Nanobody design against PqqD

The target is coenzyme PQQ synthesis protein D (PqqD) from Aliiruegeria.

Target sequence: MNATYATTDGVLESKLGDETVLLDMESGQYFGLDPVGSFVWHGLKDGKAPAEIIARLSEEFTDVPDSARADVVTFLRELAEKKLISPNA

Starting nanobody, numbered sequentially rather than by an antibody scheme: QVQLQESGGGLVQAGGSLRLSCAASGRTDRITSMGWFRQAPGKEREFVATINWRAGRTYYTDSVKGRFTISRDNAKNTVYLQMNSLKPDDTAVYYCAARLSFIYDLDNPEDAYYWGQGTQVTVSS

Here is the predicted structure of the unmutated complex.
Amino acid sequence: MNATYATTDGVLESKLGDETVLLDMESGQYFGLDPVGSFVWHGLKDGKAPAEIIARLSEEFTDVPDSARADVVTFLRELAEKKLISPNA
Amino acid sequence: QVQLQESGGGLVQAGGSLRLSCAASGRTDRITSMGWFRQAPGKEREFVATINWRAGRTYYTDSVKGRFTISRDNAKNTVYLQMNSLKPDDTAVYYCAARLSFIYDLDNPEDAYYWGQGTQVTVSS
């Protein structure tokens, strides 16, 4: 996937070690992103396309599974469903 | 799409030790963390311990800290809970749990887990 995504305005983030805490100010909901989720989230914030983020996973983590592309696609769908990201126009 | 099989429960005297095991099968390549919850009769299920699958970081509820140790064997897709200095208050059904998602609701973290059927731990005085 070569499209890029924007993180939603009004989502505040805080780092907790190699995890990230998100606060959606509109709903008041808190979310946790584990270390892989945090890496993907910050790649999106840096303007990277999902394909580039996936290619860099093995540089940052051990034991990256063959399913990593599908796992990231599922995660992006979860972020979009929670209105934490949207595709760039 | 993950199946969890607990083992190692049983009856033990107070002060004793017990080791629980949980073997995962199915989409084990997707597991992001594994852990243990427990439910005593008439109480809500409570968090006991988790281990982050990729980073190896562990977390414990305060009441078990220093007594219980969670560990993993990635080659066997298995997590263990070593329970030492057991007390009658530790009596519960212990559930293995696995998360396959990189995102979780901090207010409802249980919604992101797959669950085993549970194993009974009974600590007699």

All structures and binding effects described here are computed predictions, not measurements.

1. The first round combines R30T and Y104N. The binder's Arg30, in CDR1, forms a salt bridge with target Asp71, while Tyr104, in CDR3, hydrogen-bonds to target Glu19 and pairs backbones with target Gly32. The result is a large predicted loss, with no reliable placement of the binder. Losing either the charge or the long aromatic side chain could be responsible.

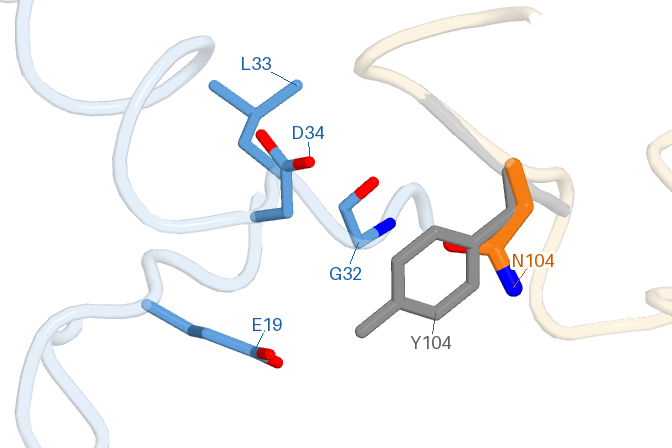
Y104N near target Glu19, Gly32 and Asp34, with the old side chain gray, the new one orange and target residues blue. In every panel, a dashed line is a polar contact in that particular model; the text goes by what most predictions agree on, which may be fewer bonds.

2. Next come T32I, R54I and A112Y. Thr32 in CDR1 grazes target Asp34, Arg54 in CDR2 skims target Val36, Thr62, Asp63 and Pro65, and Ala112 in CDR3 has no steady partner. The set is predicted to improve binding and becomes the running best. Ile32 rests against target Asp71, Tyr112 hydrogen-bonds to target Lys82, and Ile54 settles onto target Val36, Phe61 and Pro65. That nonpolar patch plausibly suits isoleucine better than arginine, though the credit cannot be divided.

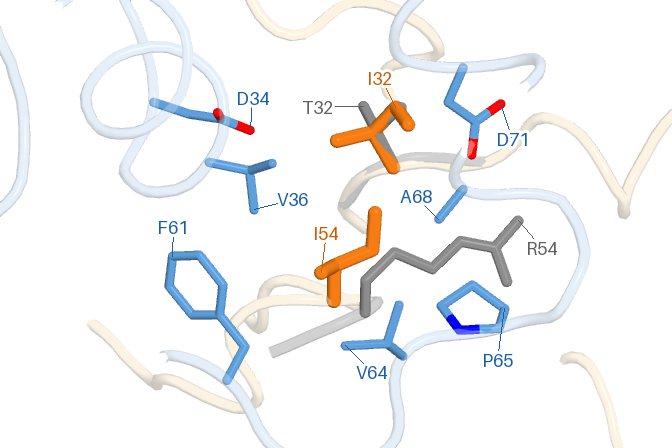
R54I and T32I beside target Val36, Phe61, Pro65 and Asp71.

3. Y104G alone removes the side chain that reaches target Glu19 and lies over Gly32. It is predicted to be very harmful, and the complex becomes uncertain. Glycine can still make backbone hydrogen bonds, so the tyrosine probably matters through its own contacts or by keeping CDR3 in shape for pairing with the target strand.

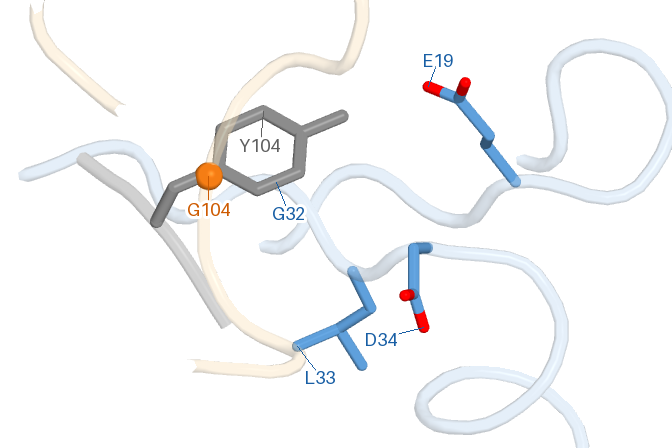
Y104G with target Glu19, Gly32, Leu33 and Asp34.

4. This round makes R57Y, Y59F, S101G and F102K. In CDR2, Arg57 forms a salt bridge with target Asp18, and Tyr59 brushes Asp18 and Pro35. In CDR3, Ser101 hydrogen-bonds to target Glu78, while Phe102 pairs backbones with target Asp34 and sits among Val36, Gly37, Asp71, Val72 and Phe75. A large predicted loss follows, without a dependable structure. Lysine in that largely nonpolar pocket is one suspect, but two polar anchors also disappear.

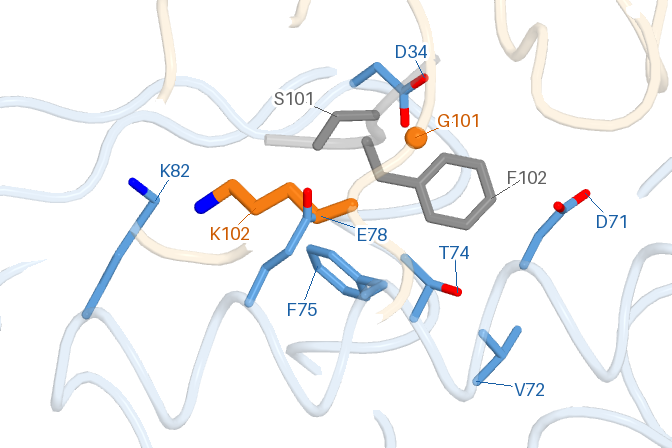
F102K and S101G near target Asp34, Asp71, Phe75 and Glu78.

5. A55D, R57S, Y104G and L106A are tried together. Ala55 touches target Phe61, Arg57 pairs with Asp18, and Tyr104 binds Glu19 and Gly32. Leu106 covers target Val21, Tyr30, Phe31 and Gly32, with a backbone hydrogen bond to Tyr30. The combination is predicted to impair binding severely, leaving the binder's position unresolved. Y104G did as much alone, so little can be learned about the other replacements.

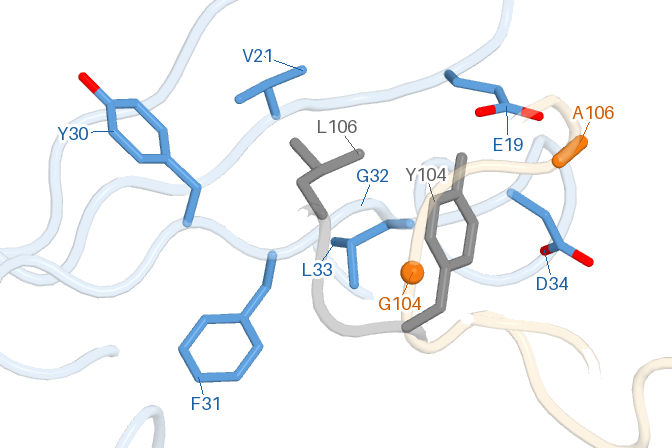
Y104G and L106A alongside target Glu19, Val21, Tyr30 and Gly32.

6. A55I enlarges the CDR2 side chain that touches target Phe61. This brings a large predicted gain and is carried forward. Ile55 keeps the same partner, while the binder's Tyr59 now leans on target Asp18 and its Arg99 on target Asp34. The branched hydrocarbon probably covers the phenyl ring better than a methyl group does, and may help seat the neighbouring loops.

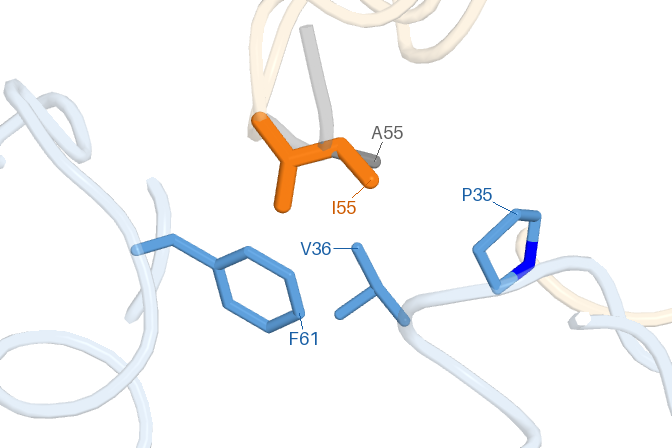
A55I next to target Pro35, Val36 and Phe61.

7. F102Y adds a hydroxyl to the ring lodged by target Val36, Val72 and Phe75, and L106M replaces the leucine lying over target Val21 and Tyr30 to Gly32. Conservative as they are, the two are predicted to be very harmful. Both positions retain their partners, although the binder's Arg99 no longer rests on target Asp34. The contacts explain little here; a poorly accommodated hydroxyl or the flexibility of methionine could be the cost.

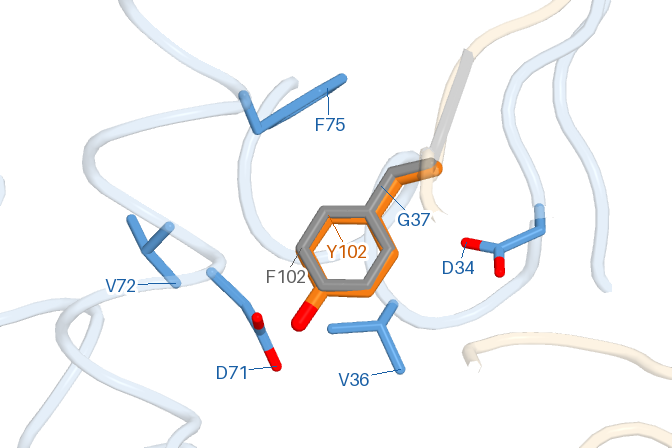
F102Y among target Asp34, Val36, Asp71, Val72 and Phe75.

8. L106V shortens the side chain spanning target Val21 and Tyr30 to Gly32, and P109I changes a CDR3 residue with no steady target contact. The pair yields a predicted gain and joins the running best. Val106 holds the backbone bond and the contacts with target Tyr30 and Phe31, but gives up Val21 and Gly32. Ile109 stays clear of the target. With no new contact to account for the gain, a better loop conformation is one possibility.

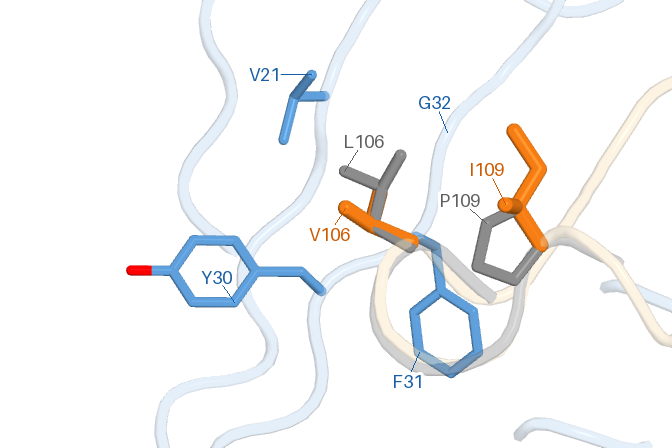
L106V and P109I, shown with target Val21, Tyr30, Phe31 and Gly32.

9. The replacements are W53R, V106L and Y112S. Trp53 in CDR2 only grazes target Pro65, Val106 lies on Tyr30 and Phe31, and Tyr112 by now just brushes Lys82. Predicted binding is essentially unchanged, and the running best stands. Arg53 gains a hydrogen bond to target Ser67 and a salt bridge with Asp71, Leu106 recovers Val21 and Gly32, and Ser112 makes no lasting contact. Smaller adjustments add contacts elsewhere too, yet the richer interface brings no net benefit.

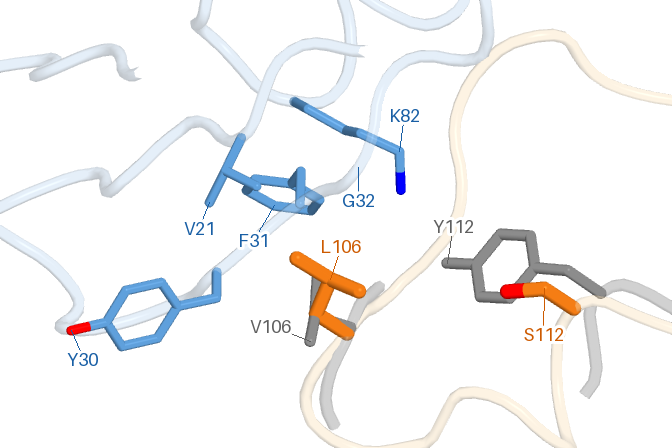
V106L and Y112S with target Val21, Tyr30, Phe31 and Lys82.

10. This round tests I32L, Y59N, F102W and I103M. Ile32 touches target Asp71, Tyr59 hydrogen-bonds to Asp18 and lies against Pro35, and Phe102 fills its pocket. Ile103 nestles among target Phe31, Leu33, Phe75, Glu78 and Lys82. The predicted loss is large, and no trustworthy complex emerges. Three replacements stay hydrophobic, which suggests that shape matters as well, though losing Tyr59 could also explain the result.

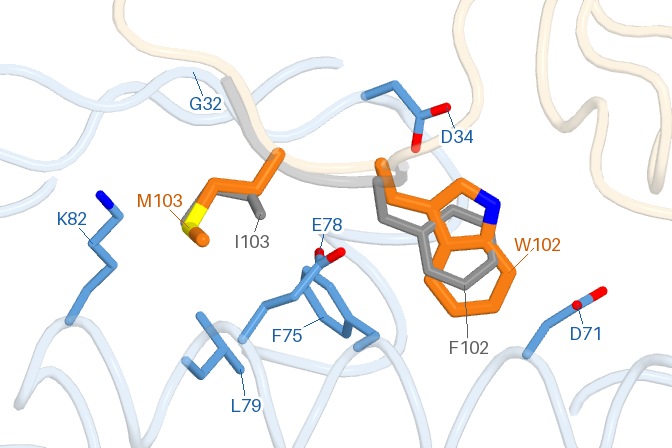
F102W and I103M near target Asp34, Phe75, Glu78 and Lys82.

11. W53L trims the ring that skims target Pro65, while D107R reverses the charge of a CDR3 residue without a steady partner. Together they are predicted to be harmless but no improvement, and neither is kept. Leu53 still grazes target Pro65, and Arg107 lightly touches target Gly28, Gln29 and Tyr30. Both positions appear to lie on a tolerant rim.

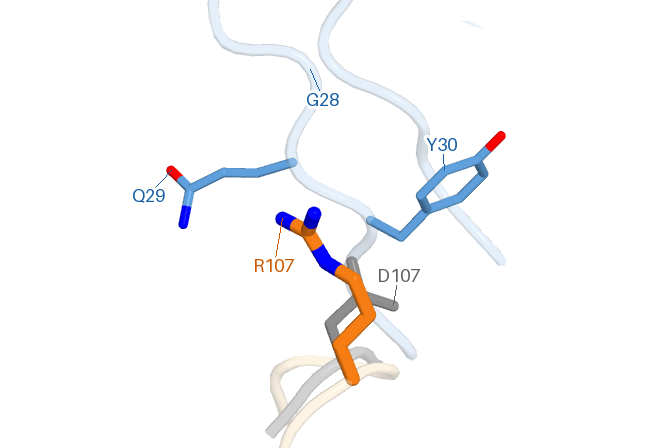
D107R beside target Gly28, Gln29 and Tyr30.

12. S33A, W53L, G56S and Y112A all affect peripheral residues. Ser33 in CDR1 and Gly56 in CDR2 have no steady partners, while Trp53 and Tyr112 brush target Pro65 and Lys82, respectively. The set is predicted to be helpful and becomes the running best. Ala33 and Ala112 stay off the target, Leu53 still skims Pro65, and Ser56 just reaches Thr62. The binder's Ser101 regains its hydrogen bond to target Glu78. These modest changes suggest an indirect effect on loop positioning.

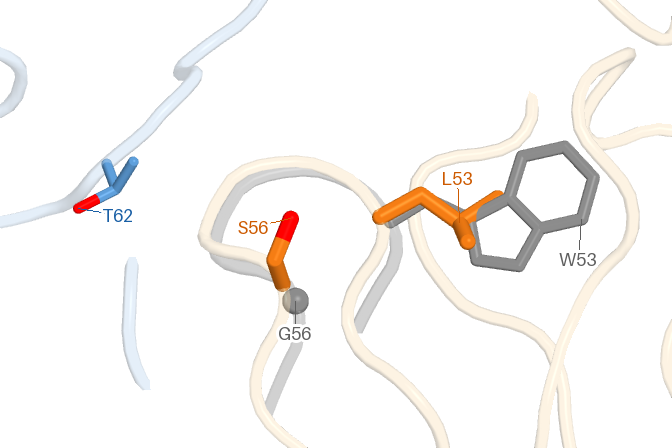
W53L and G56S, shown with target Thr62.

13. I54S, I55A, S56G and D107R come next. Ile54 contacts target Val36 and Pro65, Ile55 contacts Val36 and Phe61, and Ser56 and Asp107 graze Thr62 and Tyr30, respectively. They are predicted to impair binding sharply. Ser54 retains only target Val36, Ala55 touches Pro35 and Phe61, Gly56 still grazes Thr62, and Arg107 leans on Tyr30. The binder's Tyr59 also loses its hold on target Asp18. Reduced hydrophobic cover from CDR2 is the likely cause, consistent with round 6.

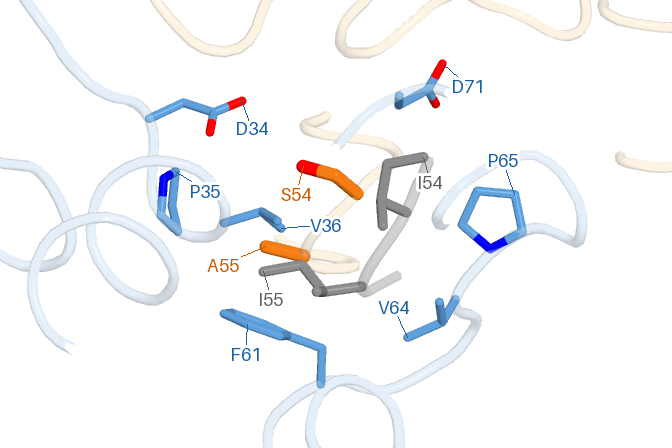
I54S and I55A against target Pro35, Val36, Phe61 and Pro65.

14. I54G, Y59R and Y104D replace the residues that meet target Val36 and Pro65, Asp18 and Pro35, and Glu19 and Gly32, respectively. The outcome is a large predicted loss, with no convincing arrangement of the two proteins. Asp104 would lack the ring already implicated in round 3 and could repel target Glu19, though the CDR2 replacements may contribute.

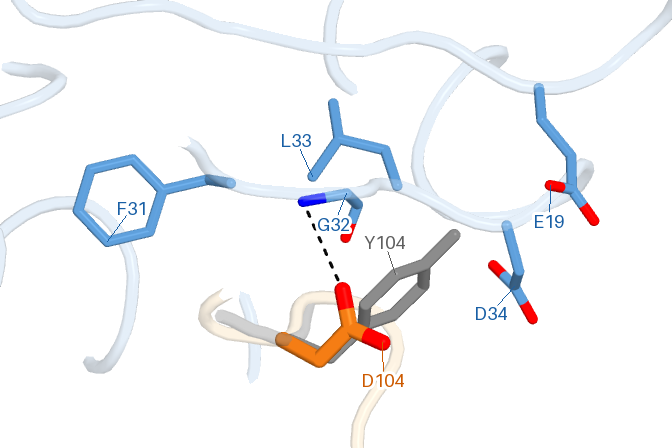
Y104D near target Glu19, Phe31, Gly32 and Asp34.

15. A33G accompanies I54S and I55A. Ala33 has no steady target contact, whereas the two isoleucines cover target Val36, Phe61 and Pro65. This set is predicted to be very harmful, and the binding mode is uncertain. The pair it shares with round 13 again points to the hydrophobic patch, and glycine may additionally loosen CDR1.

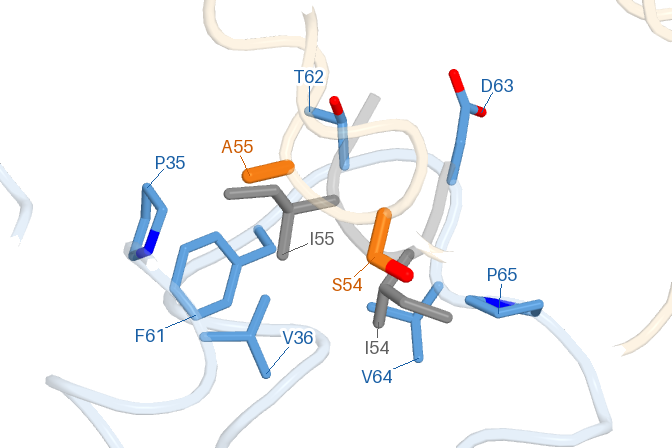
I54S and I55A with target Val36, Phe61, Val64 and Pro65.

16. F102R alone replaces the ring enclosed by target Asp34, Val36, Gly37, Asp71, Val72 and Phe75. It produces a large predicted loss. Arg102 keeps the backbone bond and forms salt bridges with target Asp34 and Asp71, but loses Val72. Elsewhere, the binder's Arg30 loses its bridge to target Asp71, and Tyr59 and Arg99 slip from Pro35 and Asp34. Despite its acidic edge, the pocket seems to want a nonpolar ring, and the new arginine may simply compete with existing ones.

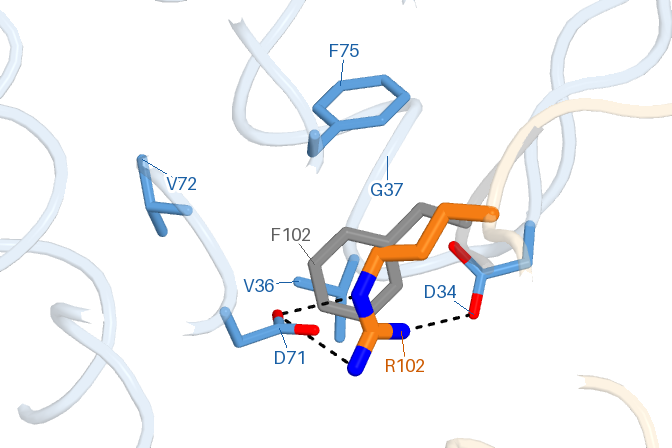
F102R among target Asp34, Val36, Asp71, Val72 and Phe75.

17. S101K, F102V, I103G and D105W remodel the middle of CDR3. Ser101 hydrogen-bonds to target Glu78, Phe102 and Ile103 flank Phe75, and Asp105 brushes Gln29 and Tyr30. Binding is predicted to be greatly impaired, and the binder cannot be placed with confidence. Shrinking both central hydrophobic side chains probably leaves a gap that the other replacements cannot offset.

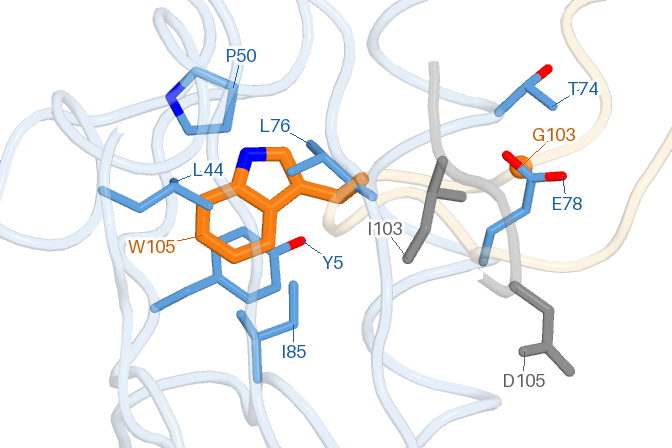
D105W and I103G, shown with target Thr74, Leu76, Glu78 and Ile85.

18. This round combines I55L, R57S, R99N and V106L. Ile55 lies on target Val36 and Phe61, Arg57 bridges to Asp18 and touches Phe61, Arg99 bridges to Asp34, and Val106 meets Tyr30 and Phe31. The predicted loss is large, with no well-defined complex. Leu106 was tolerated in earlier designs, so suspicion falls on the two removed salt bridges or the altered shape at position 55.

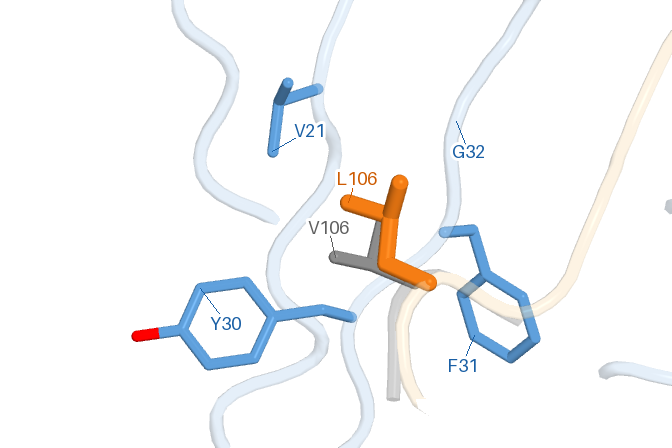
V106L beside target Val21, Tyr30, Phe31 and Gly32.

The best design overall comes from round 12 and shows a large predicted gain over the start, with a confidently modelled interface. It carries T32I, S33A, W53L, R54I, A55I, G56S, L106V and P109I, with position 112 back at alanine.

Final sequence: QVQLQESGGGLVQAGGSLRLSCAASGRTDRIIAMGWFRQAPGKEREFVATINLIISRTYYTDSVKGRFTISRDNAKNTVYLQMNSLKPDDTAVYYCAARLSFIYDVDNIEDAYYWGQGTQVTVSS

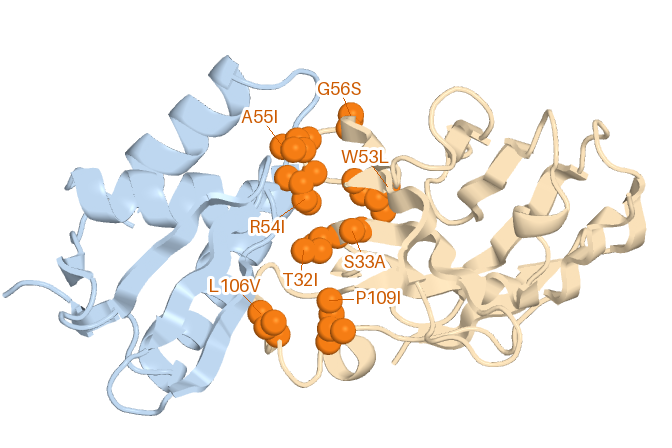
The final complex, with the target pale blue, the binder pale orange and side chains that differ from the start as orange spheres.

For this target, the predictions favor a CDR3 that makes backbone hydrogen bonds to target Tyr30, Gly32 and Asp34 and presents closely fitting side chains. These are phenylalanine at binder position 102 for the pocket by target Val36, Val72 and Phe75, isoleucine at 103 against target Phe31 and Leu33, tyrosine at 104 reaching target Glu19, and valine or leucine at 106. In CDR2 they favor branched hydrophobic residues at 54 and 55 over target Val36, Phe61 and Pro65, with Ile55 the best-supported single improvement.

Around this core, the favored design meets the target's acidic residues with Arg30 at Asp71, Arg57 and Tyr59 at Asp18, Asn52 and Arg99 at Asp34, and Ser101 at Glu78, though none of these is tested alone. Binder positions 53, 107 and 112 appear more permissive. The predictions argue against removing Tyr104, shrinking the CDR2 isoleucines or exchanging Phe102 for a charged residue, even when that creates new salt bridges.